Minibinder variants against a bacterial thioesterase domain-containing protein

The starting design was an 86-residue minibinder that could not be placed with confidence on its target, a bacterial thioesterase domain-containing protein. All structures and binding outcomes here were predicted, and none was measured.

Target sequence: MTLTPKERAARAAQAMWSPDRASQWLGMELAEVDEGAATLRLTVEPHHCNGHGMCHGGITFALADSAFAFACNSRNAATVAQQNNITYVAPAREGDTLTARAQERALNGRSGAYDVQVPTRPVP

Starting design: SKEREKRILKNFGKLMRAQKKGIVEFYKEDNPDASQKEAEKYFQDLLDMMTDELKEDIKQGRVAFMVGDSLKLNPPGKPPSKFLFE

Computed backbone of the complex, before any changes:
């Protein structure tokens, strides 16, 4: 039986998620996958925060990195990160839900280029 | 601040231009009838769209934007031989 691209992405994500103790330990949730795309979420808890009550930039990076990893492996070809560069545009606070959306933008031979946008859903 | 926004947009432009060659070659691989000029227009349109998205992210107070490069564990030019599932 031939898998659709979305079904292949879901199977690859399942294969990756089960052993991904780092993402799970940090409290990430795998929300959605598609060919070349992945969405993960993290709700900011006290243990994610720095001394100013803001989500530590390293936690935000880890979330973005996990979303990137699921997106780049979504075609079932084992793929690893080569380089990531993150820009922090606003703080996140305890109670905020961070959503990392990774999207494939280009493939060239063995390489791929992705972006990851990390919006937040602030607590009212 | 205006200075922070300018710095963010400048760094984003630098990262995107570093990816230009790969993006153009990918487009031509996917569109074999495309000219070089058409592929470069695709890159410019993509850059413009992502720049606008980033400006909106800054305006809306979104927390981060990341750009990344991946590397397949398969040899160049060969079909994938290492899979996540069978």
């Amino acid at each position: 039986m031939t898998l659709t691209p979305k079904e292949r992405a879901a199977r690859a994500a399942q294969a990756m998620w089960s052993p991904d103790r780092a993402s799970q330990w940090l409290g990430m949730e795998l929300a959605e996958v598609d060919e070349g795309a992945a969405t993960l979420r993290l709700t900011v808890e006290p243990h994610h925060c720095n001394g100013h009550g803001m989500c530590h930039g390293g936690i935000t990076f880890a979330l973005a990195d996990s979303a990137f990893a699921f997106a780049c492996n979504s075609r079932n070809a084992a793929t690893v990160a080569q380089q990531n560069n993150i820009t922090y545009v606003a703080p996140a606070r305890e109670g905020d839900t961070l959503t990392a959306r990774a999207q494939e933008r280009a493939l060239n031979g063995r390489s791929g280029a992705y972006d990851v946008q990390v919006p937040t859903r602030p607590v009212p | 601040s205006k200075e922070r926004e300018k710095r963010i947009l400048k760094n984003f432009g630098k990262l995107m231009r570093a990816q230009k060659k790969g993006i153009v070659e990918f487009y031509k691989e996917d569109n074999p009838d495309a000219s070089q000029k058409e592929a470069e227009k695709y890159f410019q349109d993509l850059l413009d769209m992502m720049t606008d998205e980033l400006k909106e992210d800054i305006k809306q107070g979104r927390v981060a934007f990341m750009v990344g490069d991946s590397l397949k564990l398969n040899p160049p030019g060969k079909p994938p031989s290492k899979f996540l599932f069978e």

1. Swapping Asp69 to Phe in the binder's strand and Leu84 to Gln in its tail left predicted binding about the same. Neither version settled reliably on the target, so there were no contacts to compare. The start remained the running best.

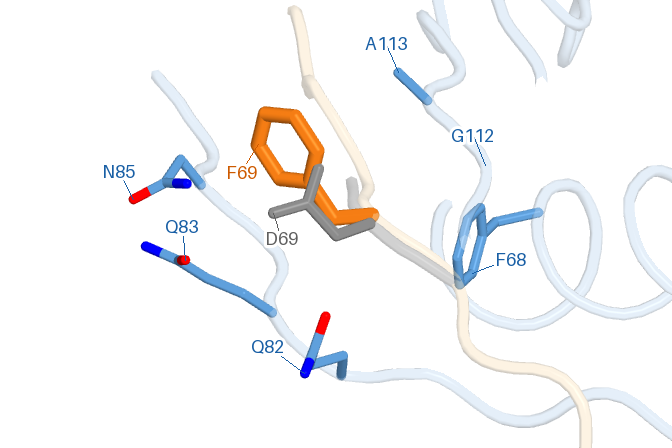
Asp69 to Phe near target Gln82, Gln83 and Ala113, with the old side chain gray, the new one orange and target residues blue. Only one of the repeated predictions is pictured each time, with dashes for its possible hydrogen bonds; the description keeps to bonds found in a majority of the models.

2. Asp57 to Ala in the second helix, with Leu71 to Phe in the strand, gave a far better predicted binder and a new running best. The binder now had a defined position: Phe71 made a backbone hydrogen bond with target Val80 and lay against target Gln82 and Arg110. Ala57 only grazed target Val89 and Gln117. Removing a charge beside that valine may have helped, but neither swap was tested alone.

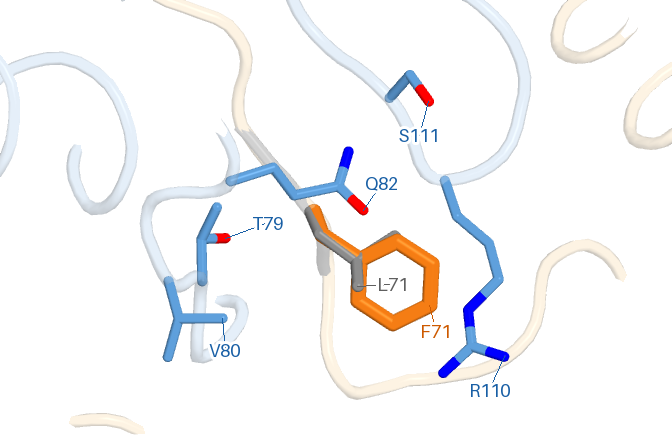
Leu71 to Phe beside target Val80, Gln82 and Arg110.

3. With Glu53 to Asp in the second helix and Arg62 to Pro in the following loop, the design ranked level with the running best and was not kept. The shorter acid preserved the salt bridge to target Arg105 but lost hydrogen bonding to target Gln117. Pro62 gave up arginine's bonds to target Ala90 and Gln117 and rested on target Val89. New packing elsewhere may have compensated.

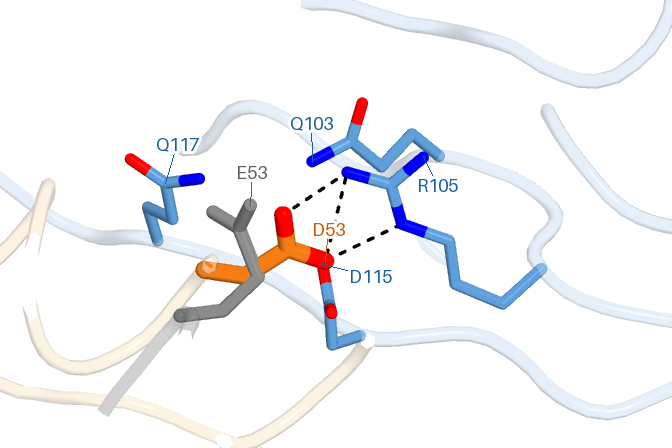
Glu53 to Asp near target Arg105, Asp115 and Gln117.

4. The strand swaps Val67 to Gln and Gly68 to His were predicted to weaken binding. Both positions kept their backbone pairing, Gln67 added a hydrogen bond to target Asn85, and His68 bonded to target Asp65 and Asn84. However, His68 also pressed on target Phe68, which binder Met66 no longer touched. A ring in place of glycine may have crowded out better packing.

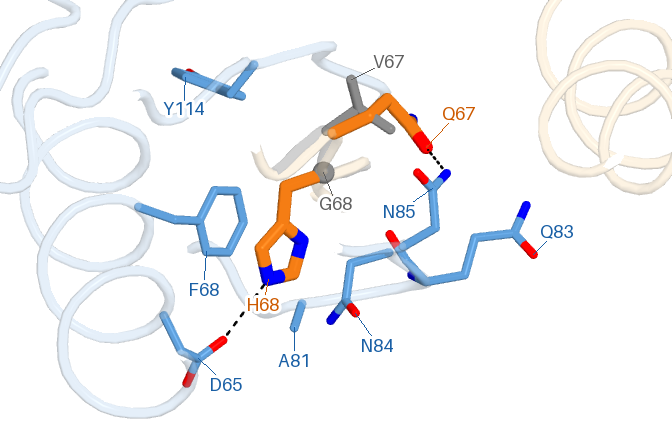
Val67 to Gln and Gly68 to His among target Asp65, Phe68, Asn84 and Asn85.

5. Pro76 to Arg and Glu86 to Asp, both in the tail, made little difference to predicted affinity. Arg76 lost proline's faint contact with target Arg110, while either acid merely brushed target Arg11. Both positions seemed peripheral, and the running best stood.

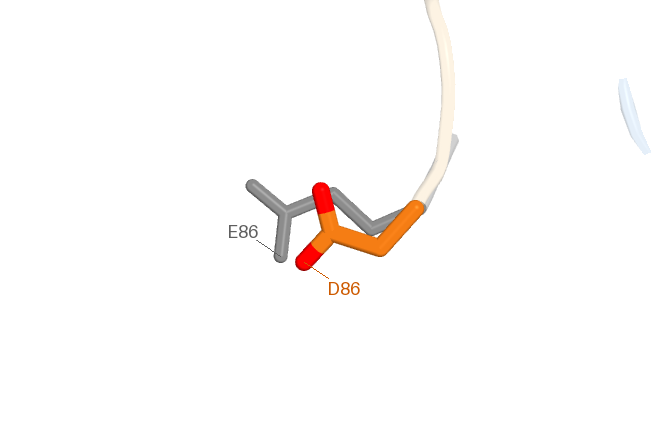
Glu86 to Asp, with no target residue near enough to draw.

6. The design carrying Val67 to His and Lys72 to Gln in the strand ranked far worse. Backbone bonds to target Asn85 and Arg110 survived, and Gln72 added contact with target Ala77. Binder Asp69 lost a hydrogen bond to target Gln82, while binder Gln19 gained one to target Asn85. These modest shifts did not explain so large a drop.

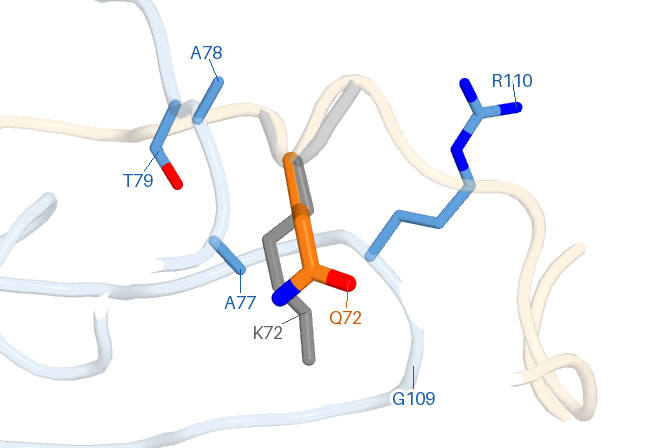
Lys72 to Gln near target Ala77, Gly109 and Arg110.

7. Tyr27 to Phe in the first helix and Asn31 to Leu in the next loop made a poorer predicted binder. Both new side chains touched target Asn108, but the hydrogen bond from Asn31 was gone. That target amide may prefer polar neighbours, and both swaps removed a polar group.

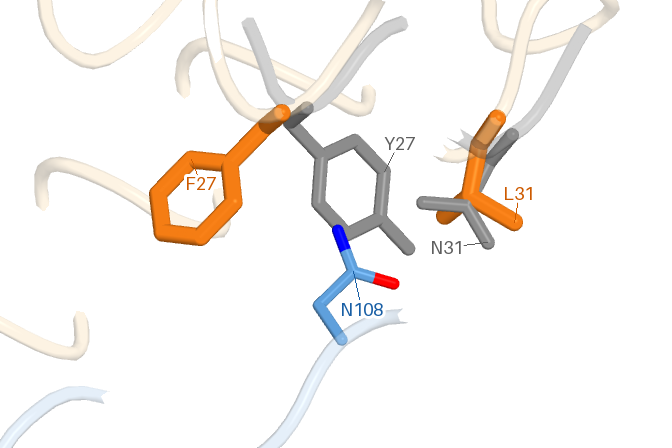
Tyr27 to Phe and Asn31 to Leu around target Asn108.

8. After Met66 to Ile in the strand and Leu84 to Phe in the tail, predicted affinity decreased sharply, and the binder could no longer be placed reliably. Met66 had nestled among target Phe61, Ala64, Phe68, Ile86 and Val116, and Leu84 against target Ala12, Met16 and Ala78. Branched isoleucine or bulky phenylalanine may have fitted these nonpolar sites badly.

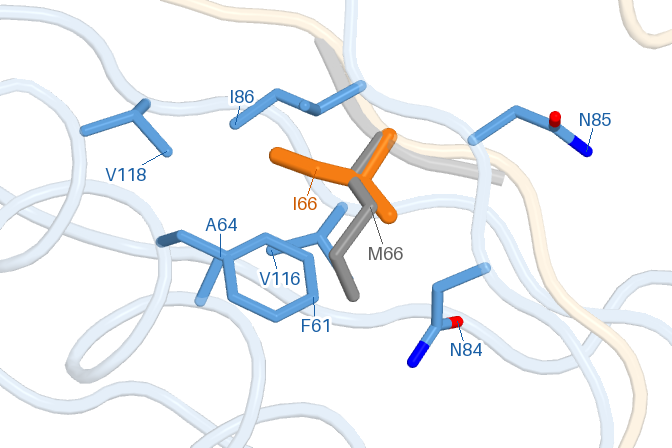
Met66 to Ile among target Phe61, Ala64, Ile86 and Val116.

9. Leu46 to Phe and Ala57 to Tyr, both in the second helix, ranked far worse and left the binder's position uncertain. Leu46 had rested on target Ala113, and Ala57 had sat close to target Val89 and Gln117. This helix face probably lacked room for one or both rings.

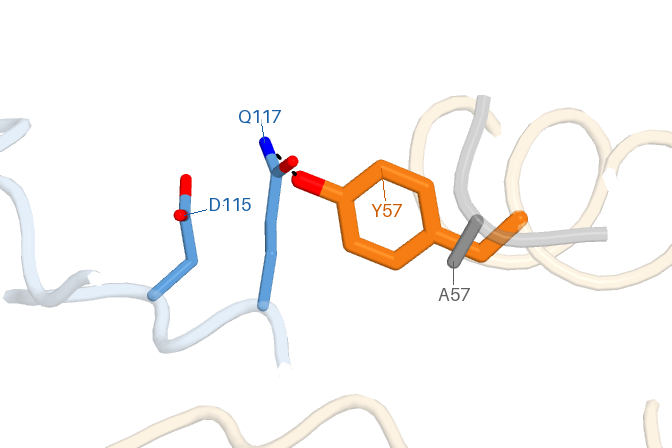
Ala57 to Tyr near target Asp115 and Gln117.

10. Swapping Glu53 to Val in the second helix and Phe71 to Val in the strand was predicted to weaken binding. Val53 could not form the salt bridge to target Arg105 and lost hydrogen bonding to target Gln117. Val71 kept its backbone bond but no longer reached target Gln82. Either loss could have mattered.

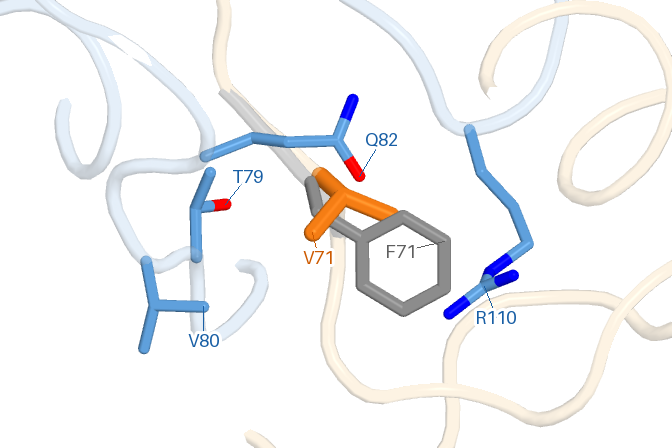
Phe71 to Val beside target Val80, Gln82 and Arg110.

11. The tail swaps Leu73 to Arg and Phe83 to Leu left the ranking essentially unchanged and were not kept. Arg73 reproduced leucine's backbone bond to target Ala78 and its packing against target Val80, plausibly through its nonpolar stem. Leu83 had a lighter touch on target Asn76 than phenylalanine, at no evident cost.

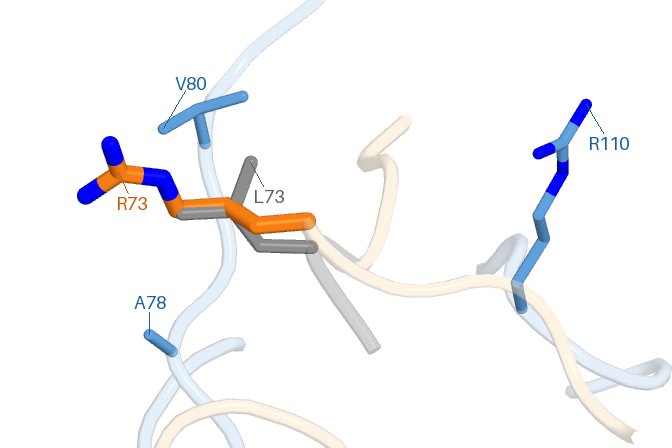
Leu73 to Arg near target Ala78, Val80 and Arg110.

12. Asp69 to Leu and Phe71 to Leu, both in the strand, were predicted to strengthen binding greatly, and this design became the running best. Leu69 kept the backbone pairing but exchanged a hydrogen bond to target Gln82 for packing against target Gln83 and Ala113. Leu71, the starting residue, touched the same partners as phenylalanine, and the first helix gained contacts. Replacing a partly buried charge with a nonpolar side chain was a plausible cause, though the swaps were not separated.

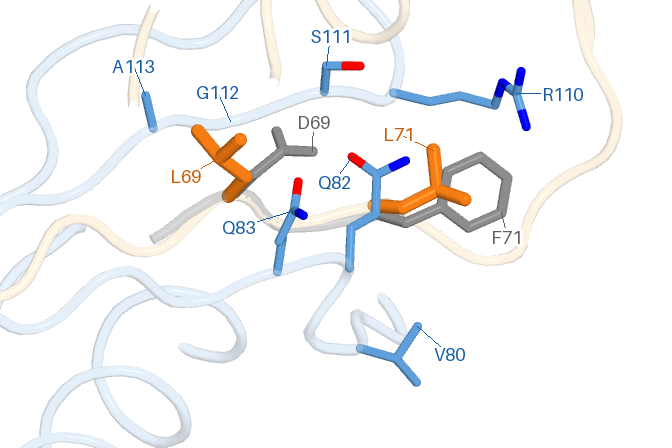
Asp69 to Leu and Phe71 to Leu among target Gln82, Gln83, Arg110 and Ala113.

13. With Ser70 to Val and Leu71 to Lys in the strand, predicted affinity decreased. Val70 touched more of the target, including Thr79 and Val80, but lost the serine hydroxyl's bond to the backbone of target Gly112. Lys71 brought a positive charge close to target Arg110. The missing bond, the repulsion or both may have outweighed the added packing.

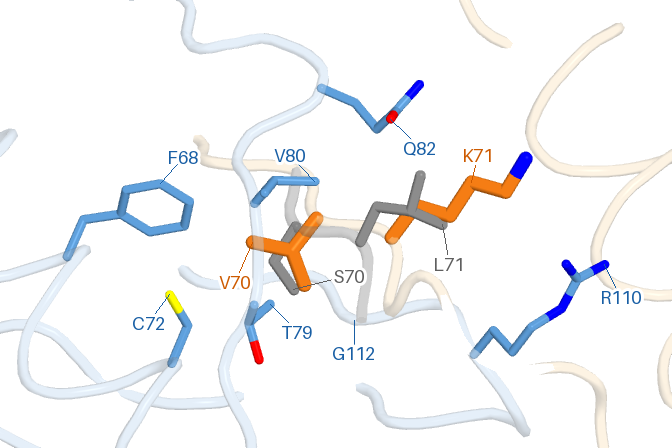
Ser70 to Val and Leu71 to Lys near target Phe68, Cys72, Arg110 and Gly112.

14. Leu15 to Arg and Gly22 to Gln in the first helix ranked better, and both were carried forward. Where leucine had only skimmed target Asn85, Arg15 lay against it and hydrogen-bonded to target Asn85 and Thr87, suggesting that a long polar side chain suited this patch. Gln22 scarcely reached target Gln82, while binder Asp30 gained bonds to target Ser111.

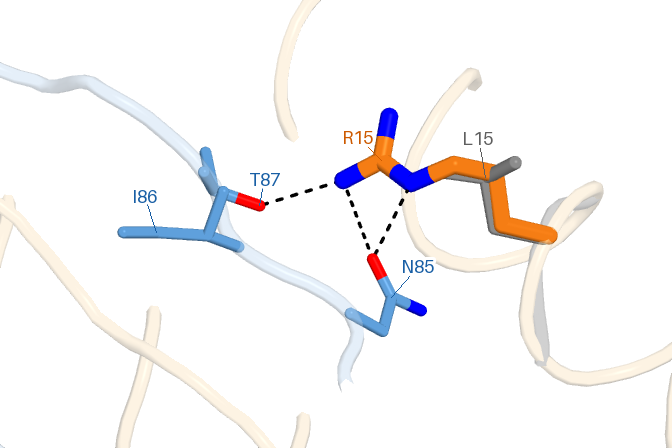
Leu15 to Arg beside target Asn85, Ile86 and Thr87.

15. Gln22 to Ala in the first helix, with Leu69 to Ser in the strand, produced a poorer predicted binder. Ser69 bonded to the backbone of target Gln83 but lacked leucine's packing there and on target Ala113, consistent with a need for nonpolar bulk. Ala22 made no lasting contact, and binder Asp30 lost its bonds to target Ser111.

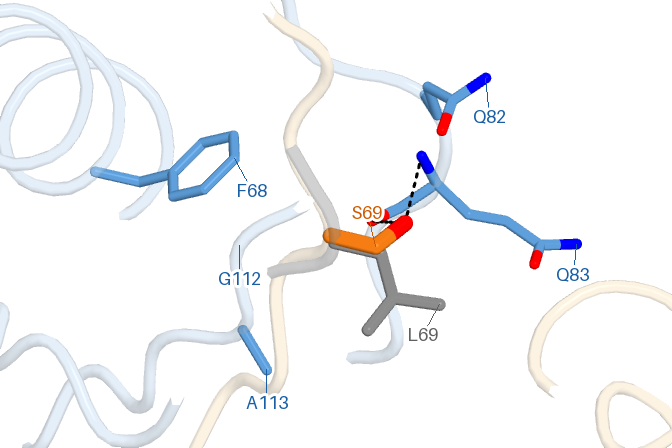
Leu69 to Ser near target Gln82, Gln83 and Ala113.

16. Arg15 to Met in the first helix and Ala57 to Ile in the second were predicted to weaken binding greatly. Met15 still touched target Asn85 but lost arginine's hydrogen bonds. Ile57 leaned on target Gln117, while binder Met50, Glu53 and Leu54 each lost contacts, as though the larger side chain had nudged the helix away.

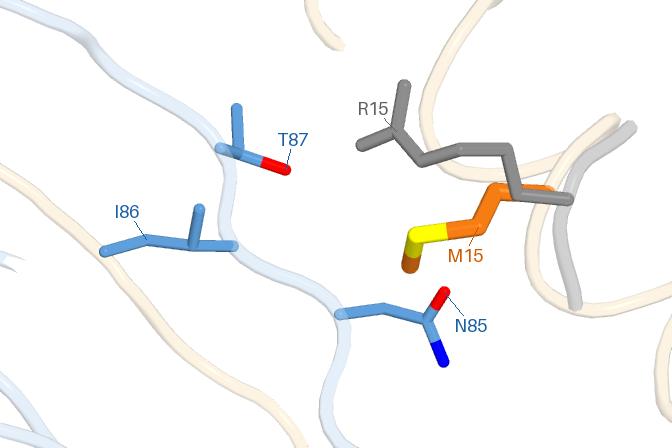
Arg15 to Met beside target Asn85 and Thr87.

17. The design with Leu69 to Asp in the strand and Lys82 to Arg in the tail ranked worse. Arg82 kept the backbone bond to target Ala78, whereas Asp69 lost the packing against target Gln83 and Ala113. The contacts pointed to binder position 69 as the likelier cause.

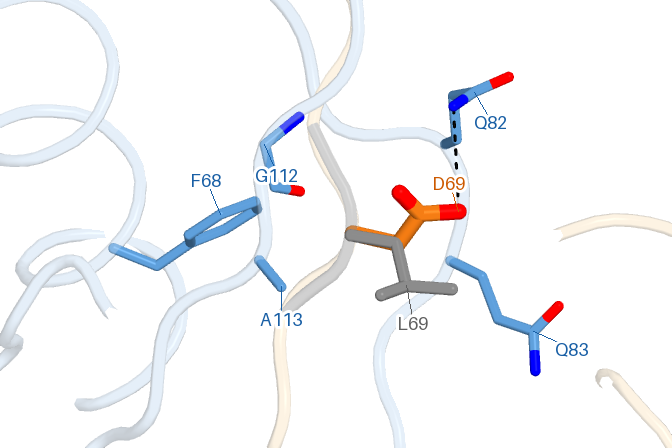
Leu69 to Asp near target Gln82, Gln83 and Ala113.

18. After Glu53 to Asn in the second helix and Pro76 to Asp in the tail, predicted affinity held about steady, and the running best stayed. Asn53 lost the salt bridge to target Arg105 but replaced a like-charge approach to target Asp115 with a hydrogen bond, perhaps an even trade. Asp76 lost proline's contact with target Arg110 despite its complementary charge.

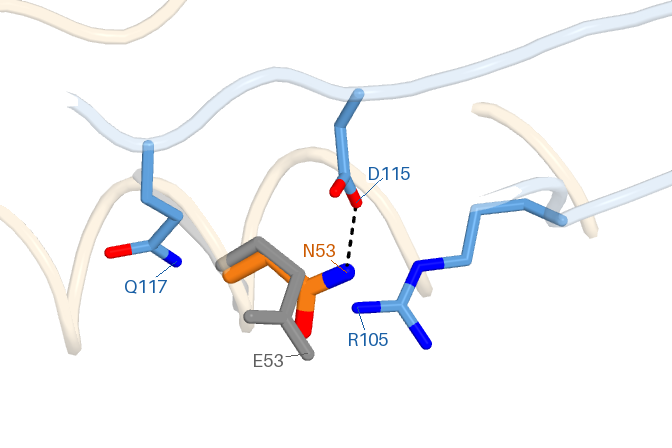
Glu53 to Asn among target Arg105, Asp115 and Gln117.

Design 14 was the best overall, a far better predicted binder than the start, with a confidently modelled interface. It carried Leu15 to Arg, Gly22 to Gln, Asp57 to Ala and Asp69 to Leu, and position 71 had returned to leucine.

Final design: SKEREKRILKNFGKRMRAQKKQIVEFYKEDNPDASQKEAEKYFQDLLDMMTDELKEAIKQGRVAFMVGLSLKLNPPGKPPSKFLFE

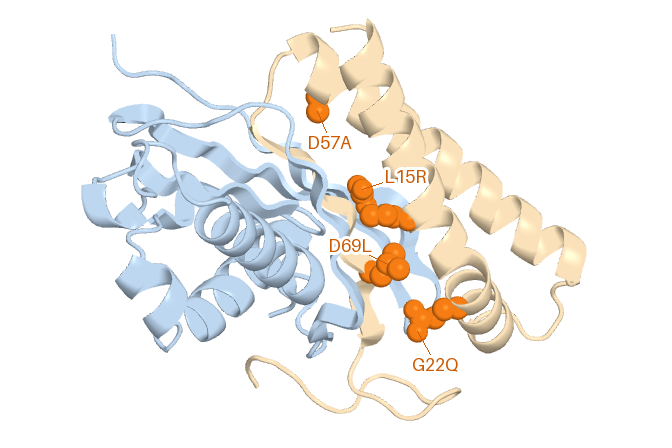
The final complex, with the target pale blue, the binder pale orange and side chains that differ from the start as orange spheres.

The predictions favored a binder whose strand, residues 63 to 72, paired through its backbone with target strands on both sides. Along it they favored flexible Met66 in the nonpolar pocket, compact Val67 and Gly68, nonpolar Leu69, a hydroxyl at Ser70, and leucine or phenylalanine at 71. Around it they favored Arg15 donating hydrogen bonds to target Asn85 and Thr87, polar groups facing target Asn108, a small Ala57, and Leu84 against target Ala12 and Met16. Binder positions 62, 73, 76, 83 and 86 tolerated the swaps tried, and 53 accepted other polar residues.

Because swaps came in pairs, each preference was an inference. On that basis, the predictions argued against added bulk at binder positions 46, 57, 67, 68 and 84, branching at 66 or 70, charge at 69 or 71, and the removal of polar groups facing the target's asparagines.